The target was Coiled-coil domain-containing protein SCD2-like, from Mesangiospermae.

Target sequence: MKSPGDSKYMEAFELGQEESDDVFFKEAWLIYFWRRAKVHGVEEDIAEERLQFWISRSGQTPTSHDAVDVERGLIELRKLGIEQQLWEASRKEVEQASSAHIGNDVAETDSP

Starting minibinder sequence: PSAEDIEEAILIAIEFLEELVRKGNYTQGDKEILALLRMFLKRIRKDGGRVSERGLMWFRMFLNTVAADHKNQRLFRAIRKIQ

Structure prediction before any mutation:
């Protein structure tokens, strides 16, 4: 169940560049999705709390504990279905924007 | 979509967002998306221009957000090439 690599993160330590970049990426991912969740009314109370939390963490040099925390945060997003719901919302936004352009053309077509 | 089209879209978005940040005319979301795009660019260059199907899906979502938020026509055209 527990992987061999888990034990080497028991104590906080500085991350290498690649590991640090990975944490920064995952923090930005969490911020993006929680911000979108607020906009779309998905889990608004939790989304507000999580957004503020991850914003506060994103301005700091990440440690090994941050690497663990972002993985747990990503699991939470998945369990709550946030990513899936927002992916569907994004598809609707693109479709709506395309319809606005096409709608101008369709209105002209209806005229003749 | 080609690796060149993907990288072009990322670079257009990064250059645009970096300009907003330099001028102080940016939102919280702009900085976070900039960080995401920088990491994607680094990953793509490290992988020889290959992008997984899942990565392309999320990448397009981030670019769509920038294009829609700022009505960036150059980025919108670049996004069409990677659909």
């Amino acid at each position: 169940m527990k992987s061999p690599g888990d034990s080497k993160y028991m104590e906080a330590f500085e991350l290498g560049q690649e590991e640090s970049d990975d944490v920064f990426f995952k923090e930005a991912w969490l911020i993006y999705f929680w911000r979108r969740a607020k906009v779309h009314g998905v889990e608004e109370d939790i989304a507000e709390e999580r957004l503020q939390f991850w914003i506060s963490r994103s301005g700091q040099t990440p440690t090994s504990h941050d690497a663990v925390d972002v993985e747990r945060g990503l699991i939470e997003l998945r369990k709550l279905g946030i990513e899936q719901q927002l992916w569907e919302a994004s598809r609707k936004e693109v479709e709506q924007a395309s319809s606005a352009h096409i709608g101008n053309d369709v209105a002209e077509t209806d005229s003749p | 979509p080609s690796a060149e089209d993907i990288e072009e879209a990322i670079l257009i978005a990064i250059e645009f967002l970096e300009e907003l940040v330099r001028k102080g005319n940016y939102t919280q979301g702009d900085k976070e998306i900039l960080a995401l795009l920088r990491m994607f660019l680094k990953r793509i260059r490290k992988d020889g221009g290959r992008v997984s199907e899942r990565g392309l899906m999320w990448f397009r979502m981030f670019l769509n957000t920038v294009a829609a938020d700022h009505k960036n026509q150059r980025l919108f055209r670049a996004i069409r090439k990677i659909q």

All structures and binding effects here are model predictions, and experiments might show something different.

The first variant carried p.Phe62Arg, in the binder's third helix, where the phenylalanine had rested against the target's Trp29, Tyr32 and Phe33. The edit was predicted to be strongly deleterious and was dropped. The binder could no longer be placed reliably, probably because a charged group was costly to bury among those aromatic rings.

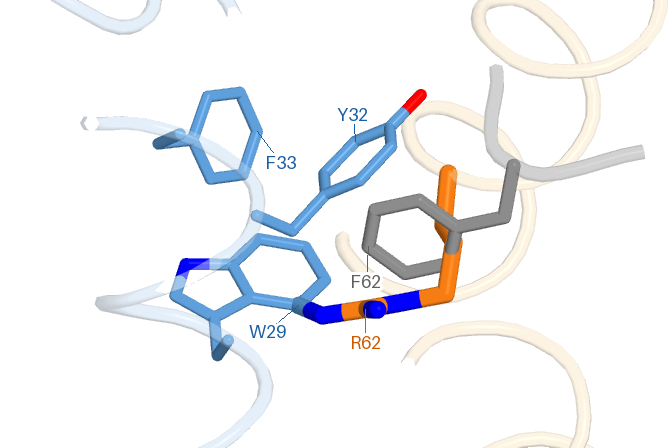
The binder edit p.Phe62Arg, with the old side chain in gray, the new one in orange, and target Trp29, Tyr32 and Phe33 in blue. Throughout, dashed lines are the polar contacts of just the one model drawn; the description keeps to bonds found in a majority of the models.

In the binder's second helix, p.Met39Ile replaced a methionine that lay against target Asp21 and Phe25. Predicted affinity hardly moved, so the starting design stayed. Isoleucine touched target Phe24 and Phe25, which suggested that either hydrophobic side chain could cover this patch.

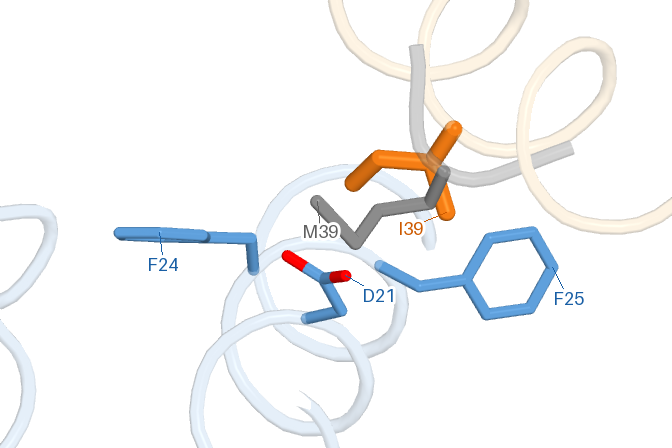
The edit p.Met39Ile beside target Asp21, Phe24 and Phe25.

One residue along, p.Phe40Asn changed another of the binder's contacts with target Phe25. Predicted affinity fell, and the edit was discarded. There was no dependable model of the complex to inspect, but a small polar amide was presumably a poor substitute for one ring packed against another.

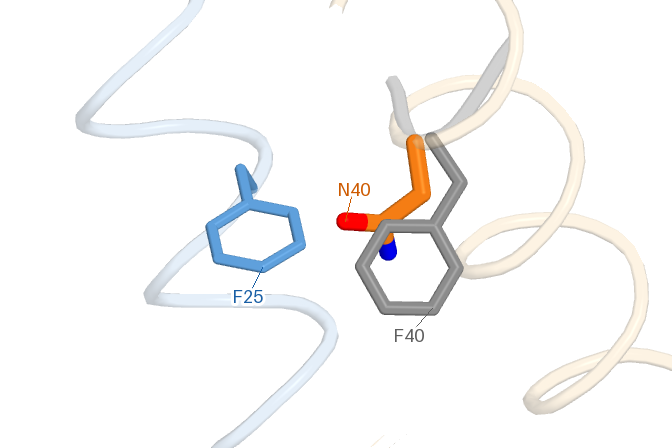
The edit p.Phe40Asn with target Phe25.

Farther along that helix, p.Lys46Glu reversed the charge of a lysine that formed a salt bridge with target Glu18. The calculation disfavored it, and lysine stayed. The binder's placement became uncertain, plausibly because an attraction had been turned into a repulsion between two carboxylates.

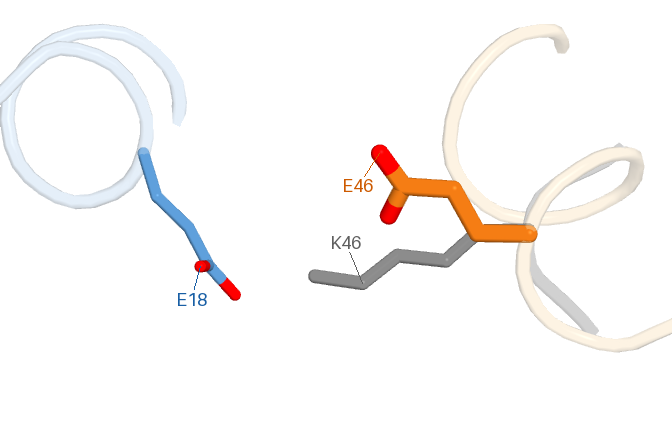
The p.Lys46Glu variant laid onto the earlier design's pose, with target Glu18.

The next variant combined p.Phe62Arg with p.Thr65Leu. Binder Phe62 had touched target Trp29, Tyr32 and Phe33, while Thr65, a helical turn away, had leaned on that same tyrosine and hydrogen-bonded to it. The pair was predicted to destabilize the complex severely and was not kept. No trustworthy arrangement emerged. Arginine alone had already done comparable damage, so the leucine's effect could not be read.

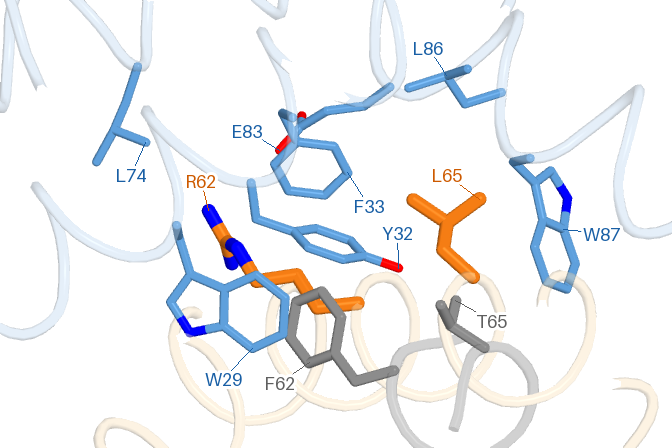
The edits p.Phe62Arg and p.Thr65Leu, with target residues including Trp29, Tyr32 and Phe33.

Back in the second helix, p.Lys42Arg exchanged a lysine that was salt-bridged to target Asp21. This was predicted to be neutral and was not carried forward. Arginine only grazed the aspartate, so the original bridge probably contributed little.

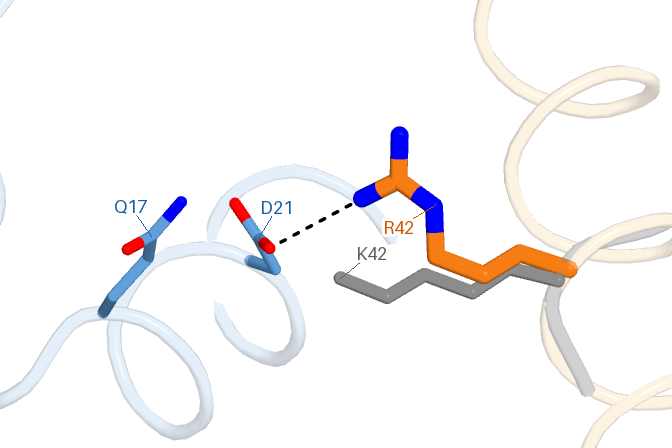
The edit p.Lys42Arg near target Gln17 and Asp21.

Then came p.Leu36Val together with p.Met57Phe. The leucine, in the second helix, had nestled among target Phe25, Ala28, Trp29 and Tyr32, and the methionine, in the third, had lain on target Trp87. Predicted affinity decreased, and both edits were dropped. The model was too uncertain to assign new contacts. The shorter valine may have left a gap, though neither edit was isolated.

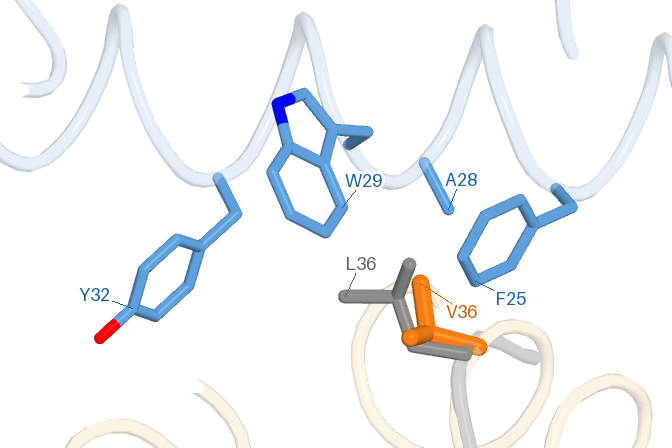
The edit p.Leu36Val, with the variant laid onto the earlier design's pose, among target Phe25, Ala28, Trp29 and Tyr32.

The edit p.Gly29Trp put a large ring on the binder's second helix, where glycine had only brushed target Arg35. Predicted affinity was essentially unchanged, and the starting sequence remained the best design so far. The tryptophan spread over target Tyr32, Arg35, Arg36 and Val39, but the binder shifted, and its Leu36 lost touch with target Trp29. Gains and losses across the interface may have cancelled.

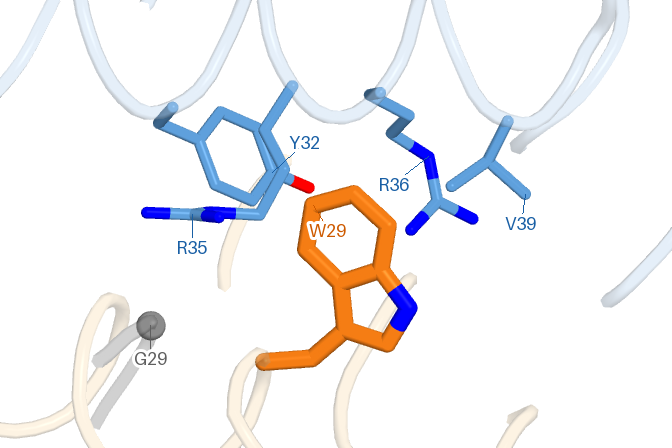
The edit p.Gly29Trp with target Tyr32, Arg35, Arg36 and Val39.

At the same glycine, just within reach of target Arg35, p.Gly29Glu introduced a negative charge. It was predicted to be beneficial, and this variant became the best design so far. Glutamate formed a salt bridge with target Arg36 and lay against target Tyr32, hydrogen-bonding to it. The binder shifted here too, bringing its Arg43 onto target Phe25. Matching the charge of an arginine-rich patch was a likely reason for the gain, although the shift may have contributed.

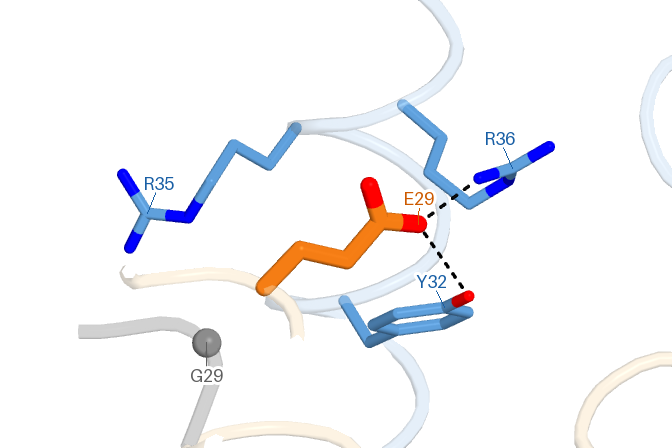
The edit p.Gly29Glu with target Tyr32, Arg35 and Arg36.

On that background, p.Trp58Tyr altered a third-helix residue surrounded by target Trp29, Phe33, Leu74 and Glu83. Predicted affinity rose sharply, and the tyrosine was carried forward along with binder Glu29. It gave up target Leu74, kept the other neighbors and added a hydrogen bond to target Glu83. The site seemed to suit a side chain that could pack against the rings while offering the carboxylate a polar partner.

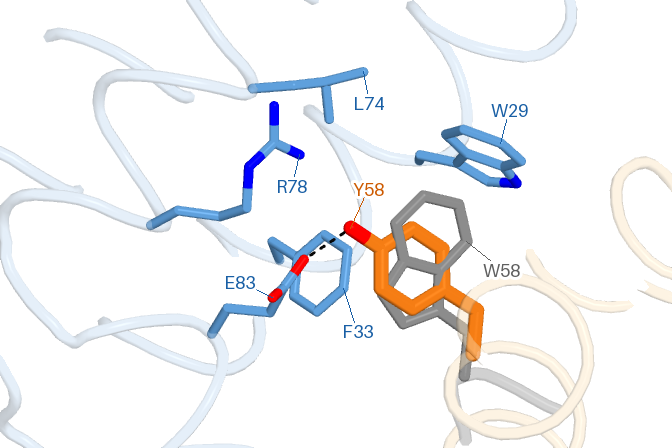
The edit p.Trp58Tyr among target Trp29, Phe33, Leu74, Arg78 and Glu83.

Two third-helix edits followed together, p.Phe59Leu and p.Phe62Ala. Binder Phe59 had made no consistent contact with the target, whereas binder Phe62 by then rested on target Trp29 and Tyr32. The pair was predicted to stabilize the complex, and both joined the best design so far. Leucine just reached target Trp29. Alanine still touched both target rings, and a backbone hydrogen bond now linked it to Tyr32, while binder Phe40 gained contact with target Trp29. A smaller nonpolar residue may have let the helices settle together, but the credit could not be divided between the edits.

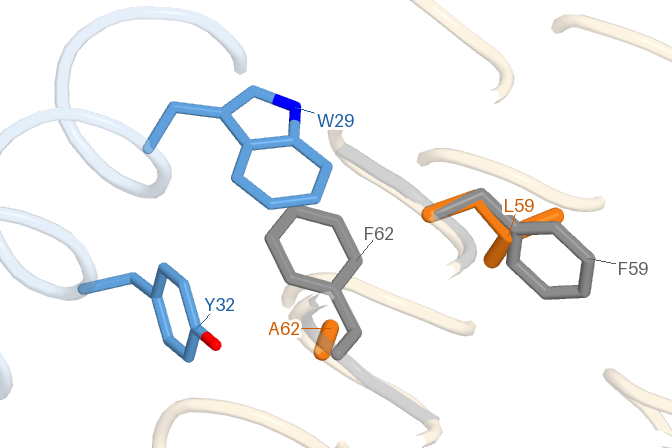
The edits p.Phe62Ala and p.Phe59Leu with target Trp29 and Tyr32.

Next, p.Glu29Met removed the binder glutamate that lay against target Arg35 and paired with target Arg36. The calculation showed no real preference, so glutamate stayed. Methionine stretched along target Tyr32, Arg35 and Arg36, and that packing apparently made up for the missing salt bridge.

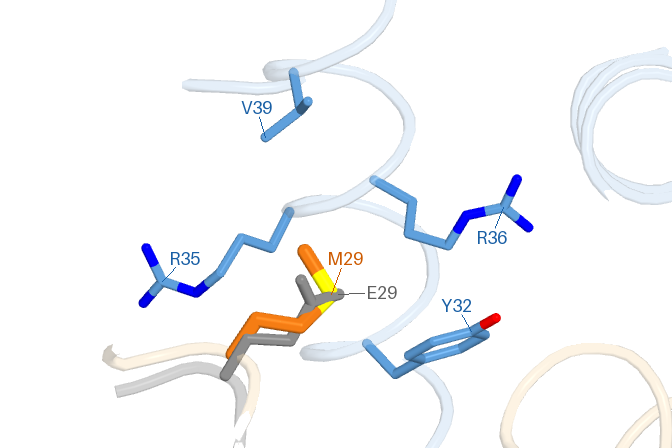
The edit p.Glu29Met with target Tyr32, Arg35, Arg36 and Val39.

Another variant joined p.Tyr58Arg to p.Phe76Leu. The tyrosine had touched target Trp29 and Phe33 and hydrogen-bonded to target Glu83, while the phenylalanine, in the fourth helix, had covered target Val94, Ala97 and Ser98. Together the edits were predicted to be neutral, and neither was adopted. Arginine kept the tyrosine's neighbors and formed a salt bridge with Glu83, and leucine still reached Val94 and Ala97. Here arginine had an acidic partner, which may explain why it was tolerated, although the two edits could have offset each other.

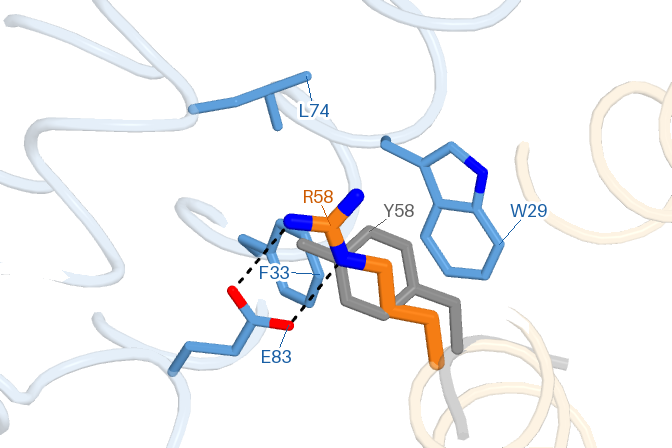
The edit p.Tyr58Arg among target Trp29, Phe33, Leu74 and Glu83.

With p.Lys46Arg, the binder's salt-bridge partner for target Glu18 became a different positive residue. Predicted affinity held about level, and lysine was retained. Arginine made only glancing contact with Glu18. Set beside the earlier glutamate variant, this suggested that avoiding repulsion mattered more here than forming a tight bridge.

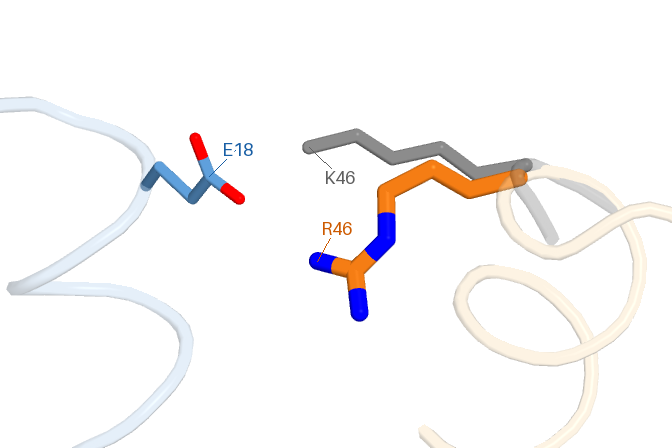
The edit p.Lys46Arg with target Glu18.

In the third helix, p.Met57Trp enlarged a residue that lay on target Glu83 and Trp87. The edit was neither favored nor disfavored by the calculation and was left behind. Tryptophan kept those contacts and added target Gln84, but the extra contact brought no evident gain, for reasons the structure did not reveal.

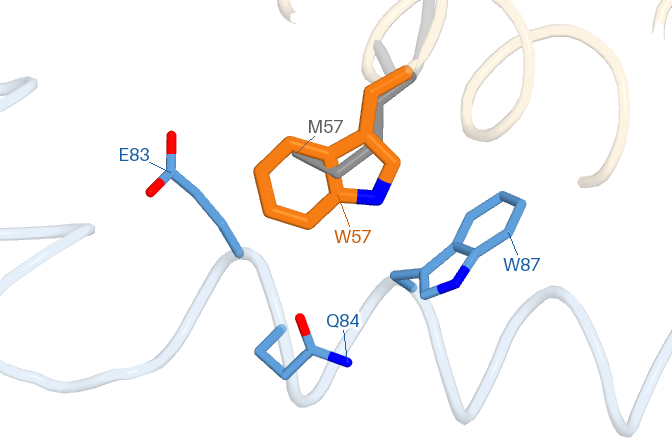
The edit p.Met57Trp with target Glu83, Gln84 and Trp87.

The edit p.Lys46Arg then returned alongside p.Arg54Glu. Binder Lys46 had paired with target Glu18, and binder Arg54, in the third helix, had bridged to target Glu83 while sitting near the like charge of target Arg78. The combination was predicted to be neutral and was not kept. This time the new arginine did bridge to Glu18. The new glutamate paired with Arg78 but sat close to Glu83, so it probably just traded one attraction and repulsion for another.

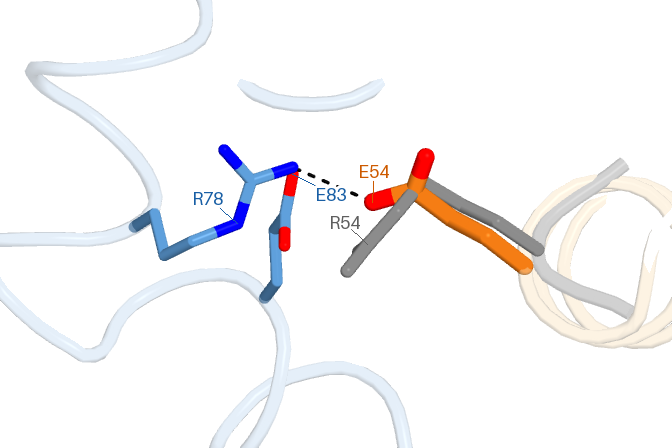
The edit p.Arg54Glu with target Arg78 and Glu83.

In the second helix, p.Glu29Arg reversed the charge of the residue that touched target Arg35 and bridged to target Arg36. Predicted affinity fell steeply, and the edit was rejected. The new arginine sat close to Arg36, and the backbone hydrogen bond between binder Ala62 and target Tyr32 disappeared. Since uncharged methionine had been tolerated, repulsion was a likelier cause than the lost bridge alone.

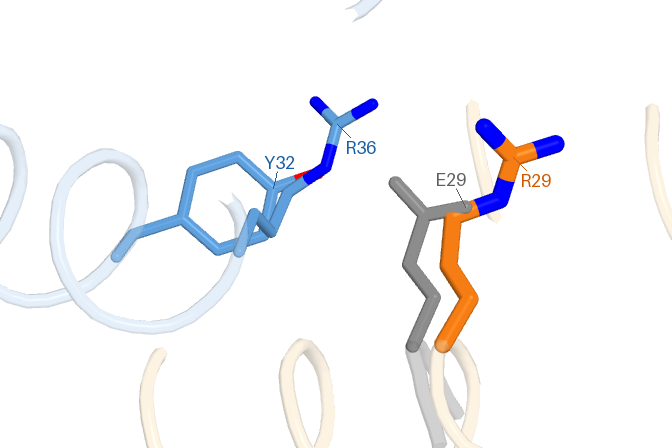
The edit p.Glu29Arg, with the old binder laid onto the new pose, beside target Tyr32 and Arg36.

The edit p.Tyr58Trp restored the starting residue where tyrosine packed against target Trp29 and Phe33 and hydrogen-bonded to target Glu83. Predicted affinity barely changed, and tyrosine stayed. Tryptophan kept those neighbors, regained target Leu74 and, unlike before, made its own hydrogen bond to Glu83. The intervening edits at binder positions 59 and 62 may have given it room to do so, which would explain why a once large difference had vanished.

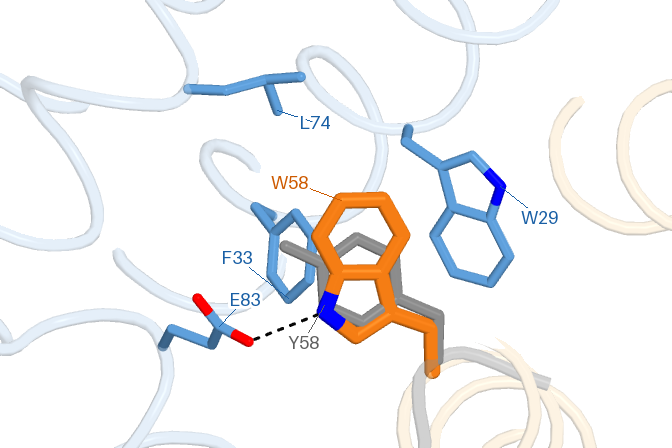
The edit p.Tyr58Trp among target Trp29, Phe33, Leu74 and Glu83.

The best design overall thus carried p.Gly29Glu, p.Trp58Tyr, p.Phe59Leu and p.Phe62Ala. The calculation strongly favored it over the start and modelled its interface with confidence.

Its sequence was: PSAEDIEEAILIAIEFLEELVRKGNYTQEDKEILALLRMFLKRIRKDGGRVSERGLMYLRMALNTVAADHKNQRLFRAIRKIQ

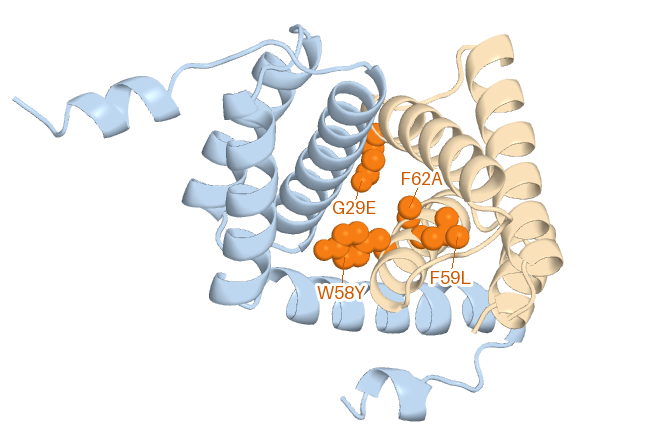
The whole final complex, with the target in pale blue, the binder in pale orange and the side chains that differ from the start as orange spheres.

So what did this target want from a binder? The predictions favored a largely nonpolar face against target Phe25, Trp29, Tyr32, Phe33 and Trp87, supplied by binder Leu36, Phe40, Tyr58, Met61 and Ala62. On the binder, position 58 did best with a large side chain that also made a polar bond to target Glu83, and position 62 with a small nonpolar one, at least alongside Leu59. Around that core, the predictions favored glutamate or methionine at binder position 29, facing target Arg35 and Arg36, and a positive residue at position 46, facing target Glu18. Binder positions 39, 42 and 57 accepted chemically similar replacements without gain. The changes to avoid, by these predictions, were arginine at binder position 29 or 62, a negative charge at 46, a small polar residue at 40 and, less certainly, a shorter side chain at 36.